Side-chain recognition between a minibinder and a PIN-family protein

The target is a putative toxin component of a toxin-antitoxin system, a PIN-family protein from Candidatus Beckwithbacteria. The sequence shown may be one domain of it.

Target sequence: MTKRLPRLVLDTNVYISAFLFGGNADKCLDLAREGEINLIISSEILLELAEKLSGKFFWTEKDIVKVIRRIGDLATMVQPKQKLECALAGKADYLVTGDKKHLLVLKSFQGIKIINPAELLAISS

The binder is a helical protein of 64 residues.

Starting sequence: MSFEEKVEEVKKMIEMLSSLQGRDREEVEEQLEEFKEEVKKDPKAFEIYYAILELEIESYLRRR

Folding the sequences together gives this model.
């Protein structure tokens, strides 16, 4: 059965959680590796990710470039926007985030569903 | 590669990307100034910026 792949934006902290701690965030990336979702990203998300990995987690430039290129191979790049604006630009079905205070409370915005990693995995199983 | 050479190479990439995206001159200047600031703070930042710019340009070229 051929269905249109859901299109997702992951916020920066989901990528960080996946790379440092694994868990549900890493399982969300596995869906992209397995061709189950269409991952949407922008240069603004990549830049924020790189800045945090370098400044907060002290990753080497080599490791950061390696991760950026791997994400670039998995994802579709859109205009340099963040969060909801990136999701709108990419015509995303979901924004995946851990931000309970500002994003998850909205539940949806202009047709984009706002969910956490566990919720994404429940939908995709 | 000297700081000036790095700035010139990234400037060419930013200008190409801005043409592809339809950005105005003011946005181009802001991006270039941000790049200069980041590389002064951490010279290794050049490789990261370069990789991101490369991916963005490749993405826009593929859409055509």
């Amino acid at each position: 059965m051929t269905k249109r792949l859901p299109r997702l934006v992951l916020d920066t902290n989901v990528y960080i959680s996946a790379f440092l701690f694994g868990g549900n965030a890493d399982k969300c990336l596995d869906l992209a590796r397995e061709g189950e979702i269409n991952l949407i990203i922008s240069s603004e998300i990549l830049l924020e990710l790189a800045e945090k990995l370098s400044g907060k987690f002290f990753w080497t430039e080599k490791d950061i470039v390696k991760v950026i290129r791997r994400i670039g191979d998995l994802a579709t790049m859109v205009q340099p926007k963040q969060k909801l604006e990136c999701a709108l630009a990419g015509k995303a079905d979901y924004l995946v985030t851990g931000d309970k205070k500002h994003l998850l409370v909205l539940k949806s915005f202009q047709g984009i569903k706002i969910i956490n990693p566990a919720e994404l995995l429940a939908i995709s199983s | 590669m000297s700081f000036e050479e790095k700035v010139e190479e990234v400037k060419k990439m930013i200008e190409m990307l801005s043409s592809l995206q339809g950005r105005d001159r003011e946005e181009v200047e802001e991006q270039l100034e941000e790049f200069k600031e980041e590389v002064k703070k951490d010279p290794k930042a050049f490789e990261i910026y370069y990789a991101i710019l490369e991916l963005e340009i490749e993405s826009y070229l593929r859409r055509r």

The site on the target has a helical part and a loop. The helices present nonpolar side chains, including Leu46, Leu47, Ile64, Val65 and Ile68, alongside Ser43, Gly72 and charged residues such as Glu51, Glu61 and Arg69. The loop runs from Ala75 to Pro80. The starting binder lies against this surface mainly through its third helix.

All structures and binding effects described here are computed predictions, not measurements. Each variant is made from the running best, initially the starting design, and is compared with it. Every swap is in the binder.

1. The swaps are glutamate 54 to glutamine and arginine 63 to asparagine. In the third helix, Glu54 forms a salt bridge with the target's Arg69, and Arg63 hydrogen-bonds to the backbone of the target's Met77. Computed for this pair: essentially unaltered binding to the target. The variant cannot be placed reliably, so its contacts are unknown. Neither charged residue seems decisive at this stage, and the starting design remains the running best.

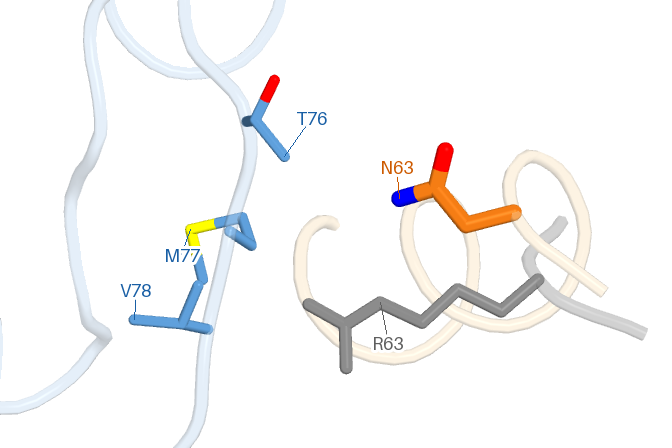
Arginine 63 to asparagine near the target's Thr76, Met77 and Val78, with the old side chain gray, the new one orange and target residues blue. Dashes in these pictures mark polar contacts in a single prediction; the description keeps to bonds found in a majority of the models.

2. This variant changes glutamine 21 to glutamate, tyrosine 60 to lysine and arginine 63 to asparagine. Gln21, in the first helix, grazes the target's Pro80, while Tyr60 brushes its Gln79 and Arg63 bonds to its Met77 backbone. Once these swaps are introduced, the binder is predicted to be neither tighter nor weaker. The pose is again uncertain, leaving no contacts to interpret, and the swaps are not kept.

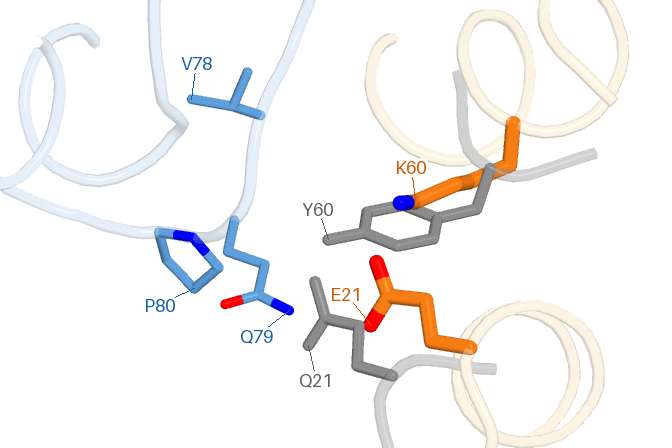
Glutamine 21 to glutamate and tyrosine 60 to lysine, with the target's Val78, Gln79 and Pro80.

3. Next come glutamine 21 to tyrosine, leucine 55 to threonine and serine 59 to asparagine. Gln21 just reaches the target's Pro80, Leu55 rests on its Ile68 and Gly72, and Ser59 lies against its Met77. As far as predicted binding goes, the combination is beneficial, and it becomes the running best. Tyr21 lies on the target's Gln79 and Pro80, while Thr55 retains Gly72 but lets go of Ile68. Asn59 hydrogen-bonds to the target backbone at Gly72, Ala75 and Met77 and nestles against Thr76 and Met77. The binder's Arg62 also gains a bond to the Gly72 backbone. An amide both donates and accepts hydrogen bonds, which plausibly suits this exposed main chain, but the gain belongs to the swaps jointly.

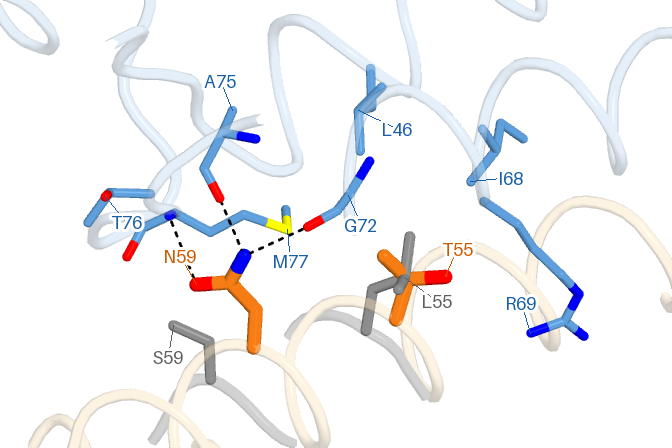
Leucine 55 to threonine and serine 59 to asparagine, with target residues including Ile68, Gly72, Ala75 and Met77.

4. The single swap is glutamate 56 to isoleucine. Glu56 hydrogen-bonds to the target's Ser43 and lies against its Met77. Computed for this swap: much weaker binding to the target, so it is discarded. No dependable pose emerges. A likely reason is that isoleucine, branched and wholly nonpolar, offers no hydrogen bond to the hydroxyl and backbone groups nearby.

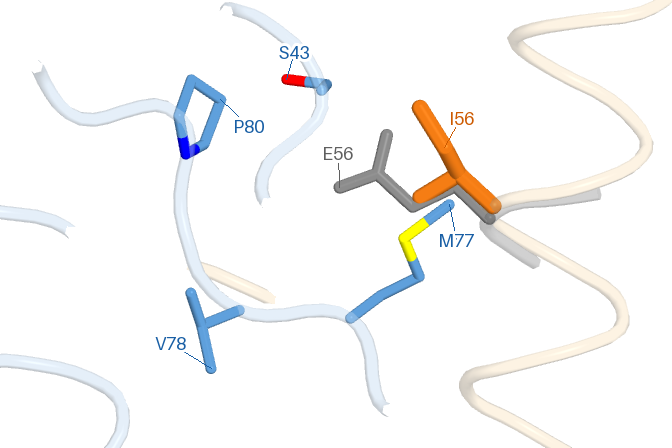
Glutamate 56 to isoleucine, with the target's Ser43, Met77, Val78 and Pro80.

5. The swaps are isoleucine 48 to methionine, threonine 55 to tryptophan and asparagine 59 to leucine. Ile48 contacts the target's Glu61 and Ile64, Thr55 sits on its Gly72, and Asn59 bonds to its backbone from Gly72 into the loop. With these introduced, the binder becomes a far weaker one in the prediction, and the running best stands. The complex is too uncertain to show contacts. Leucine cannot make the amide's hydrogen bonds, and tryptophan may be too large for the space over Gly72, but the effects cannot be separated.

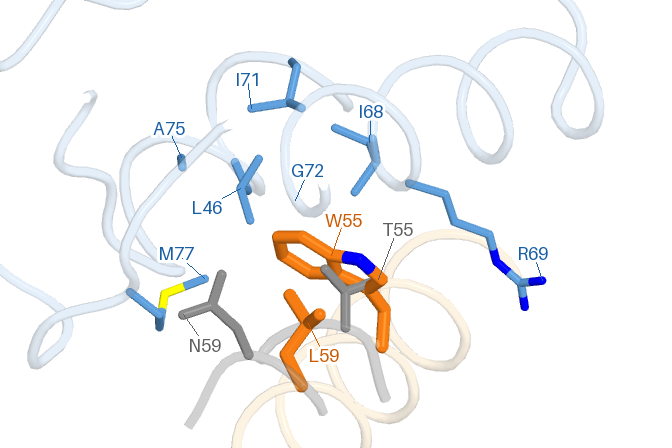
Threonine 55 to tryptophan and asparagine 59 to leucine, with target residues including Ile68, Gly72, Ala75 and Met77.

6. This variant pairs glutamate 56 to histidine with arginine 63 to asparagine. Glu56 engages the target's Ser43 and Met77, and Arg63 now bonds to the target's Ala75 backbone and leans on Thr76. For modelled binding, the pair is beneficial, and both swaps are carried forward. His56 gives up the Ser43 bond, but lies against the target's Met77 and Pro80 and hydrogen-bonds to its Val78 backbone. Asn63 only skims Ala75 and Thr76. Histidine combines a flat packing surface with polar nitrogens, so it may supply what isoleucine lacks, although neither swap is tested alone.

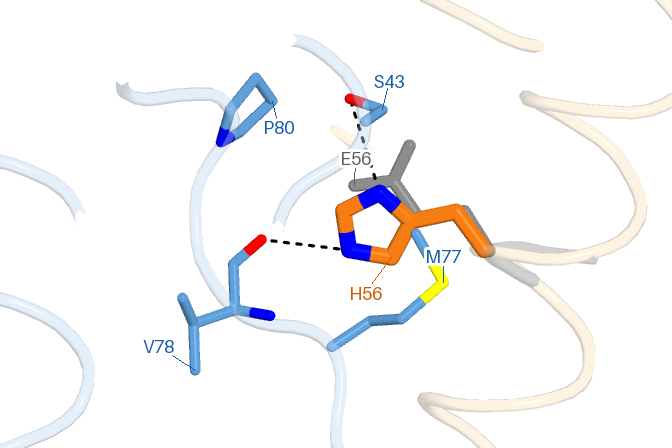
Glutamate 56 to histidine, with the target's Ser43, Met77, Val78 and Pro80.

7. The swaps are glutamate 34 to asparagine, lysine 44 to tyrosine and alanine 51 to tryptophan. The binder's Glu34, in its second helix, sits near the like charge of the target's Glu44. Its Lys44 contacts the target's Glu61, and its Ala51 faces the target's Val65 and Ile68. Computed for the set: far weaker binding, and none is kept. The variant has no trustworthy pose. Tryptophan may crowd a spot where a methyl group already reaches the target helix, though the other swaps could contribute.

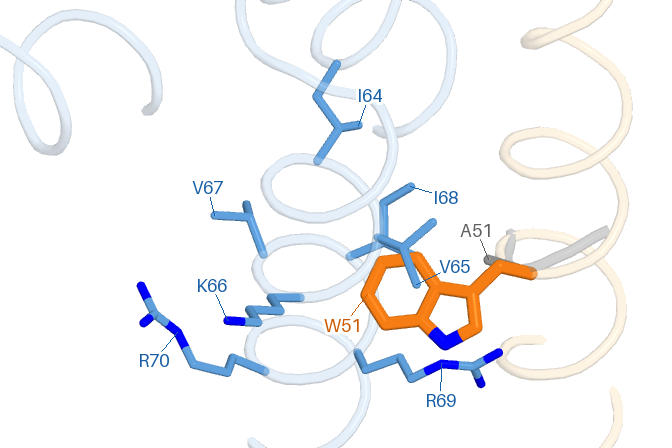
Alanine 51 to tryptophan, with the variant laid onto the earlier design's pose beside target residues Ile64 to Arg70.

8. Here the swaps are glutamate 27 to alanine and glutamate 54 to alanine. These glutamates form salt bridges with the target's Lys81 and Arg69, respectively. Once both are replaced, the binder is expected to be neither tighter nor weaker, and the running best is unchanged. Ala27 makes no lasting contact, Ala54 scarcely reaches Arg69, and the binder's His56 slips off the target's Pro80. The salt bridges appear to add little net benefit, as is common where water competes for charged groups.

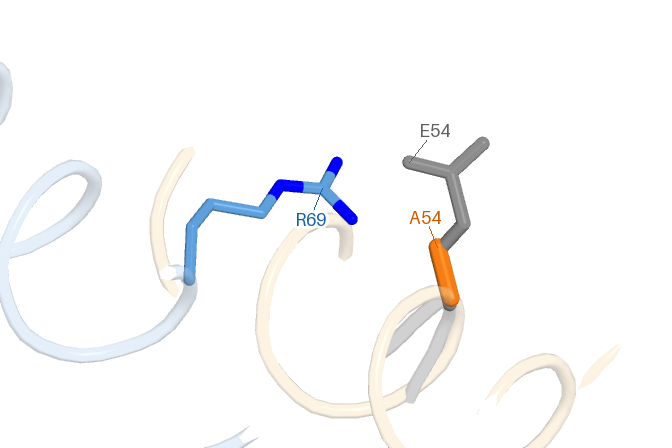
Glutamate 54 to alanine, with the target's Arg69.

9. This variant combines glutamate 47 to proline with leucine 53 to histidine. The binder's Glu47, early in the third helix, lies against the target's Glu61, while Leu53 has no persistent contact with the target. As far as predicted binding goes, the pair is beneficial, giving a new running best. Pro47 still meets Glu61, and His53 stays clear of the target. A like-charge approach to the target's Glu51 passes from the binder's Glu38 to its Glu34. Removing a negative charge beside Glu61 may help, but the contacts do not settle which swap matters.

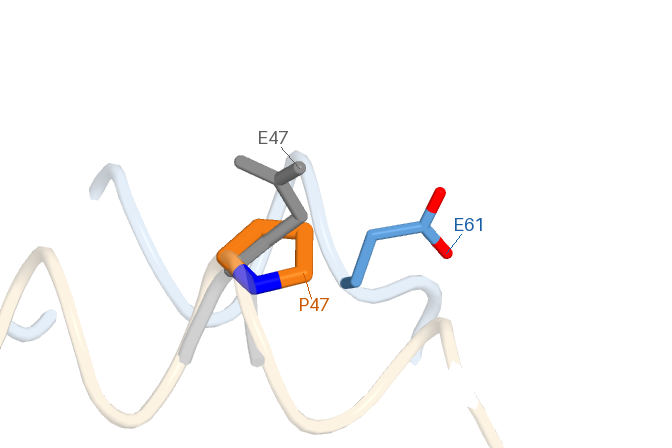
Glutamate 47 to proline, with the target's Glu61.

10. The lone swap is alanine 51 to tyrosine, where the binder's methyl group rests on the target's Val65. Computed for this swap: much weaker binding, and alanine stays. Tyr51 touches the target's Val65 and Arg69, but the binder's Lys44 and Ile48 both lose hold of the target's Glu61. The ring probably props the helices apart, which would also fit the result with tryptophan. A larger side chain can gain a contact locally and cost others farther along.

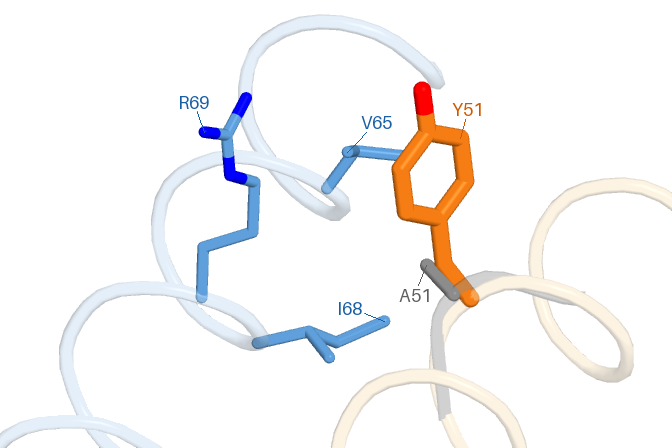
Alanine 51 to tyrosine, with the target's Val65, Ile68 and Arg69.

11. The swaps are isoleucine 52 to valine and asparagine 59 to threonine. Ile52 sits among the target's Ser43, Leu46, Leu47 and Ile68, and Asn59 bonds to the target backbone at Gly72, Ala75 and Met77. With the pair introduced, the binder becomes a far weaker one by prediction, and both are dropped. Val52 keeps the same neighbours with one carbon fewer. Thr59 still bonds to Gly72 and touches Met77, but loses the bonds to the loop. New hydrogen bonds, from the binder's Gln31 and His56 to the target's Glu44 and Ser43 respectively, evidently do not compensate. Looser packing, poorer backbone pairing or both may be responsible.

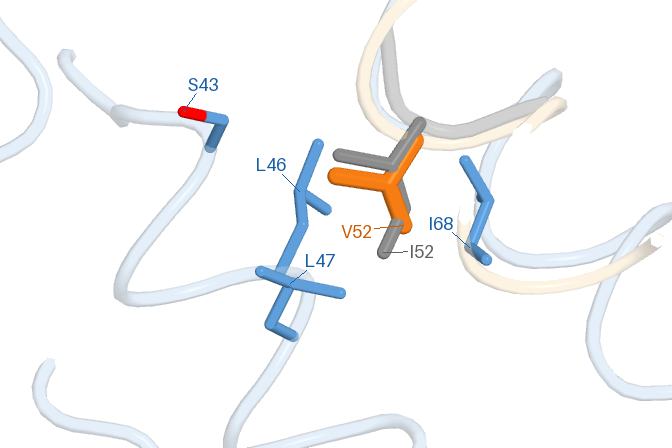
Isoleucine 52 to valine, with the target's Ser43, Leu46, Leu47 and Ile68.

12. This variant changes proline 47 to asparagine and alanine 51 to glycine. The binder's Pro47 contacts the target's Glu61, and its Ala51 the target's Val65. For expected binding, the pair is strongly detrimental and is not retained. Asn47 only grazes Glu61 and Val65, and Gly51 makes slight contact with the target's Ile68. The binder's Thr55 also loses a hydrogen bond that it makes to the target's Arg69 in the running best. Glycine removes a packing methyl and tends to destabilize helices, a plausible cause, though the loss of proline may share in it.

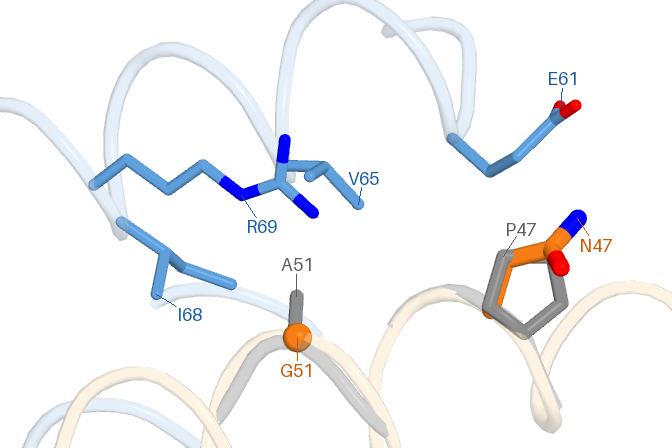
Alanine 51 to glycine and proline 47 to asparagine, with the target's Glu61, Val65, Ile68 and Arg69.

13. The only swap is asparagine 59 to aspartate, at the residue bonded to the target's Gly72, Ala75 and Met77 backbone. Computed for this swap: far weaker binding, so asparagine remains. Asp59 still lies against Thr76 and Met77 and keeps the Met77 bond, but those to Gly72 and Ala75 disappear. Aspartate has nearly the same shape, yet it cannot donate hydrogen bonds and would place a negative charge near backbone carbonyls. The amide's donor group therefore looks important, consistent with the leucine and threonine variants.

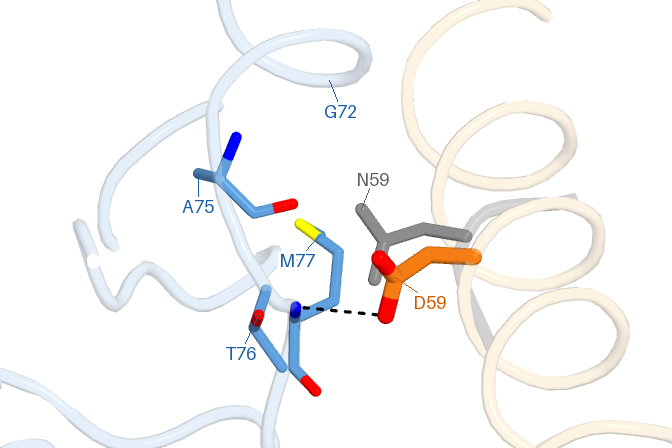
Asparagine 59 to aspartate, with the target's Gly72, Ala75, Thr76 and Met77.

14. The swap is serine 2 to threonine, at the binder's amino terminus, which has no regular contact with the target. Once it is introduced, the modelled binder is neither tighter nor weaker, and serine is retained. Thr2 likewise stays off the target. A salt bridge appears between the binder's Arg62 and the target's Asp73, without evident benefit.

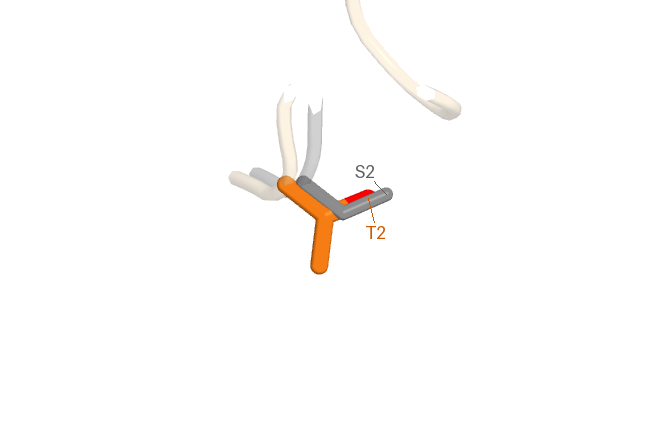
Serine 2 to threonine, with no target residue close enough to be drawn.

15. This variant changes leucine 20 to phenylalanine, in the first helix, where Leu20 makes no sustained contact with the target. As far as predicted binding goes, the swap is beneficial, and it joins the running best. Phe20 makes no sustained contact either, so the interface does not explain the gain. The ring might steady the binder's own fold or its neighbour Tyr21, but that is conjecture.

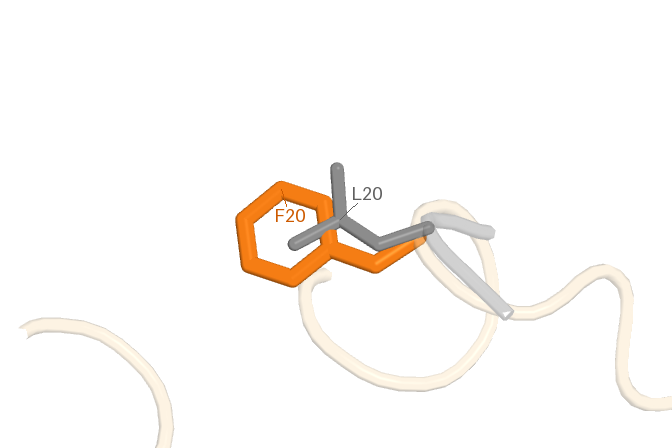
Leucine 20 to phenylalanine, with no target residue near enough to be drawn.

16. The swap is glutamate 54 to leucine, at the salt bridge with the target's Arg69. Computed for this swap: weaker binding, and glutamate stays. Leu54 hardly reaches Arg69. Losing the bridge is unlikely to be the whole reason, since earlier variants containing glutamine or alanine here hold level. A larger nonpolar group may be ill suited to this charged edge, or the bridge may matter more in the present design.

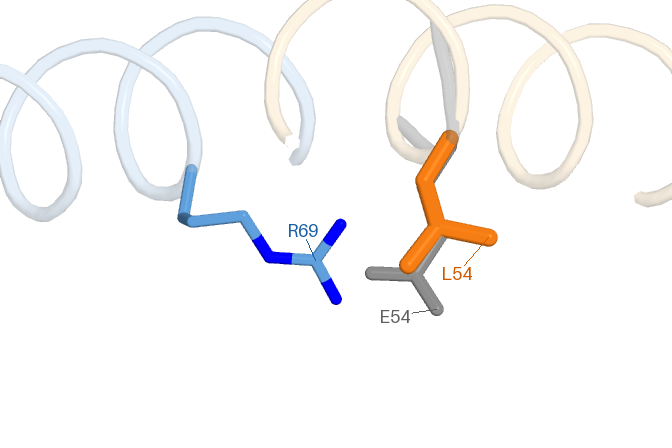
Glutamate 54 to leucine, with the target's Arg69.

17. The swaps are threonine 55 to asparagine and arginine 62 to leucine. Thr55 hydrogen-bonds to the target's Arg69 and sits on its Gly72, while Arg62 bonds to the Gly72 backbone. With both introduced, the binder is predicted to become far weaker, and neither is kept. Asn55 bonds instead to the target's Ile68 backbone, and Leu62 falls out of steady contact. Both positions thus let go of Gly72, which may loosen this end of the helix, though their shares are unknown.

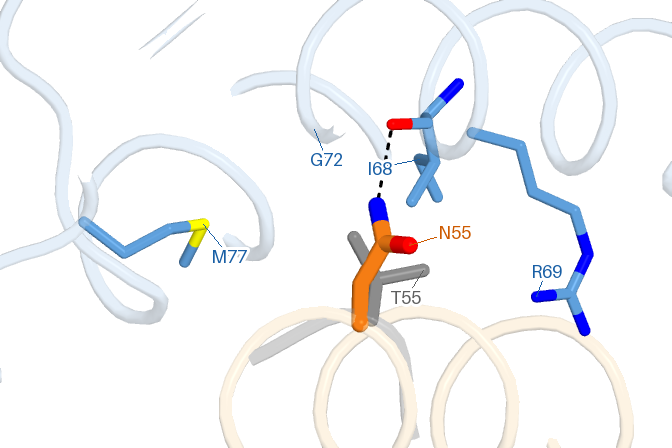
Threonine 55 to asparagine, with the target's Ile68, Arg69, Gly72 and Met77.

The best design overall is variant 15. It differs from the start by Phe20, Tyr21, Pro47, His53, Thr55, His56, Asn59 and Asn63. Its predicted binding is far better than that of the starting design, and its interface is modelled with confidence.

Final sequence: MSFEEKVEEVKKMIEMLSSFYGRDREEVEEQLEEFKEEVKKDPKAFPIYYAIHETHIENYLRNR

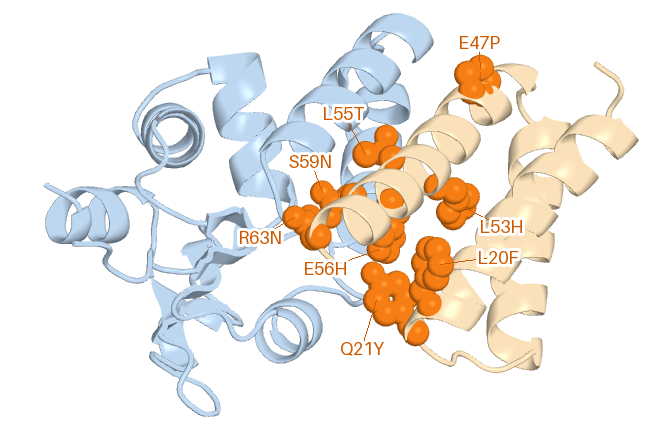
The whole final complex, with the target pale blue, the binder pale orange and the side chains that differ from the start as orange spheres.

The predictions favor a binder helix that fits closely against the target's helices and then hydrogen-bonds to the backbone of the following loop. At the nonpolar end, the binder's Ile48 and Tyr49 cover the target's Ile64 and Leu47, its Ile52 sits among Leu46, Leu47 and Ile68, and its small Ala51 meets Val65. An uncharged Pro47 beside the target's Glu61 belongs to a favored pair of swaps.

Toward the loop, the clearest preference is for an amide at binder position 59, able to donate and accept hydrogen bonds along the target's Gly72, Ala75 and Met77. Around it, the favored combinations have a compact Thr55 and a backbone-bonding Arg62 at the target's Gly72, a polar ring at position 56 against Met77 to Pro80, and Tyr21 against Val78 and Gln79. Phe20 is favored for reasons the contacts leave open.

On single-swap evidence, the predictions argue against tyrosine at binder position 51, leucine at 54, isoleucine at 56 and aspartate at 59. With less certainty, because other swaps accompany them, they also disfavor tryptophan or glycine at 51, valine at 52, tryptophan or asparagine at 55, leucine or threonine at 59 and leucine at 62. Close fit and well-matched backbone hydrogen bonds appear to count for more than added bulk or peripheral salt bridges.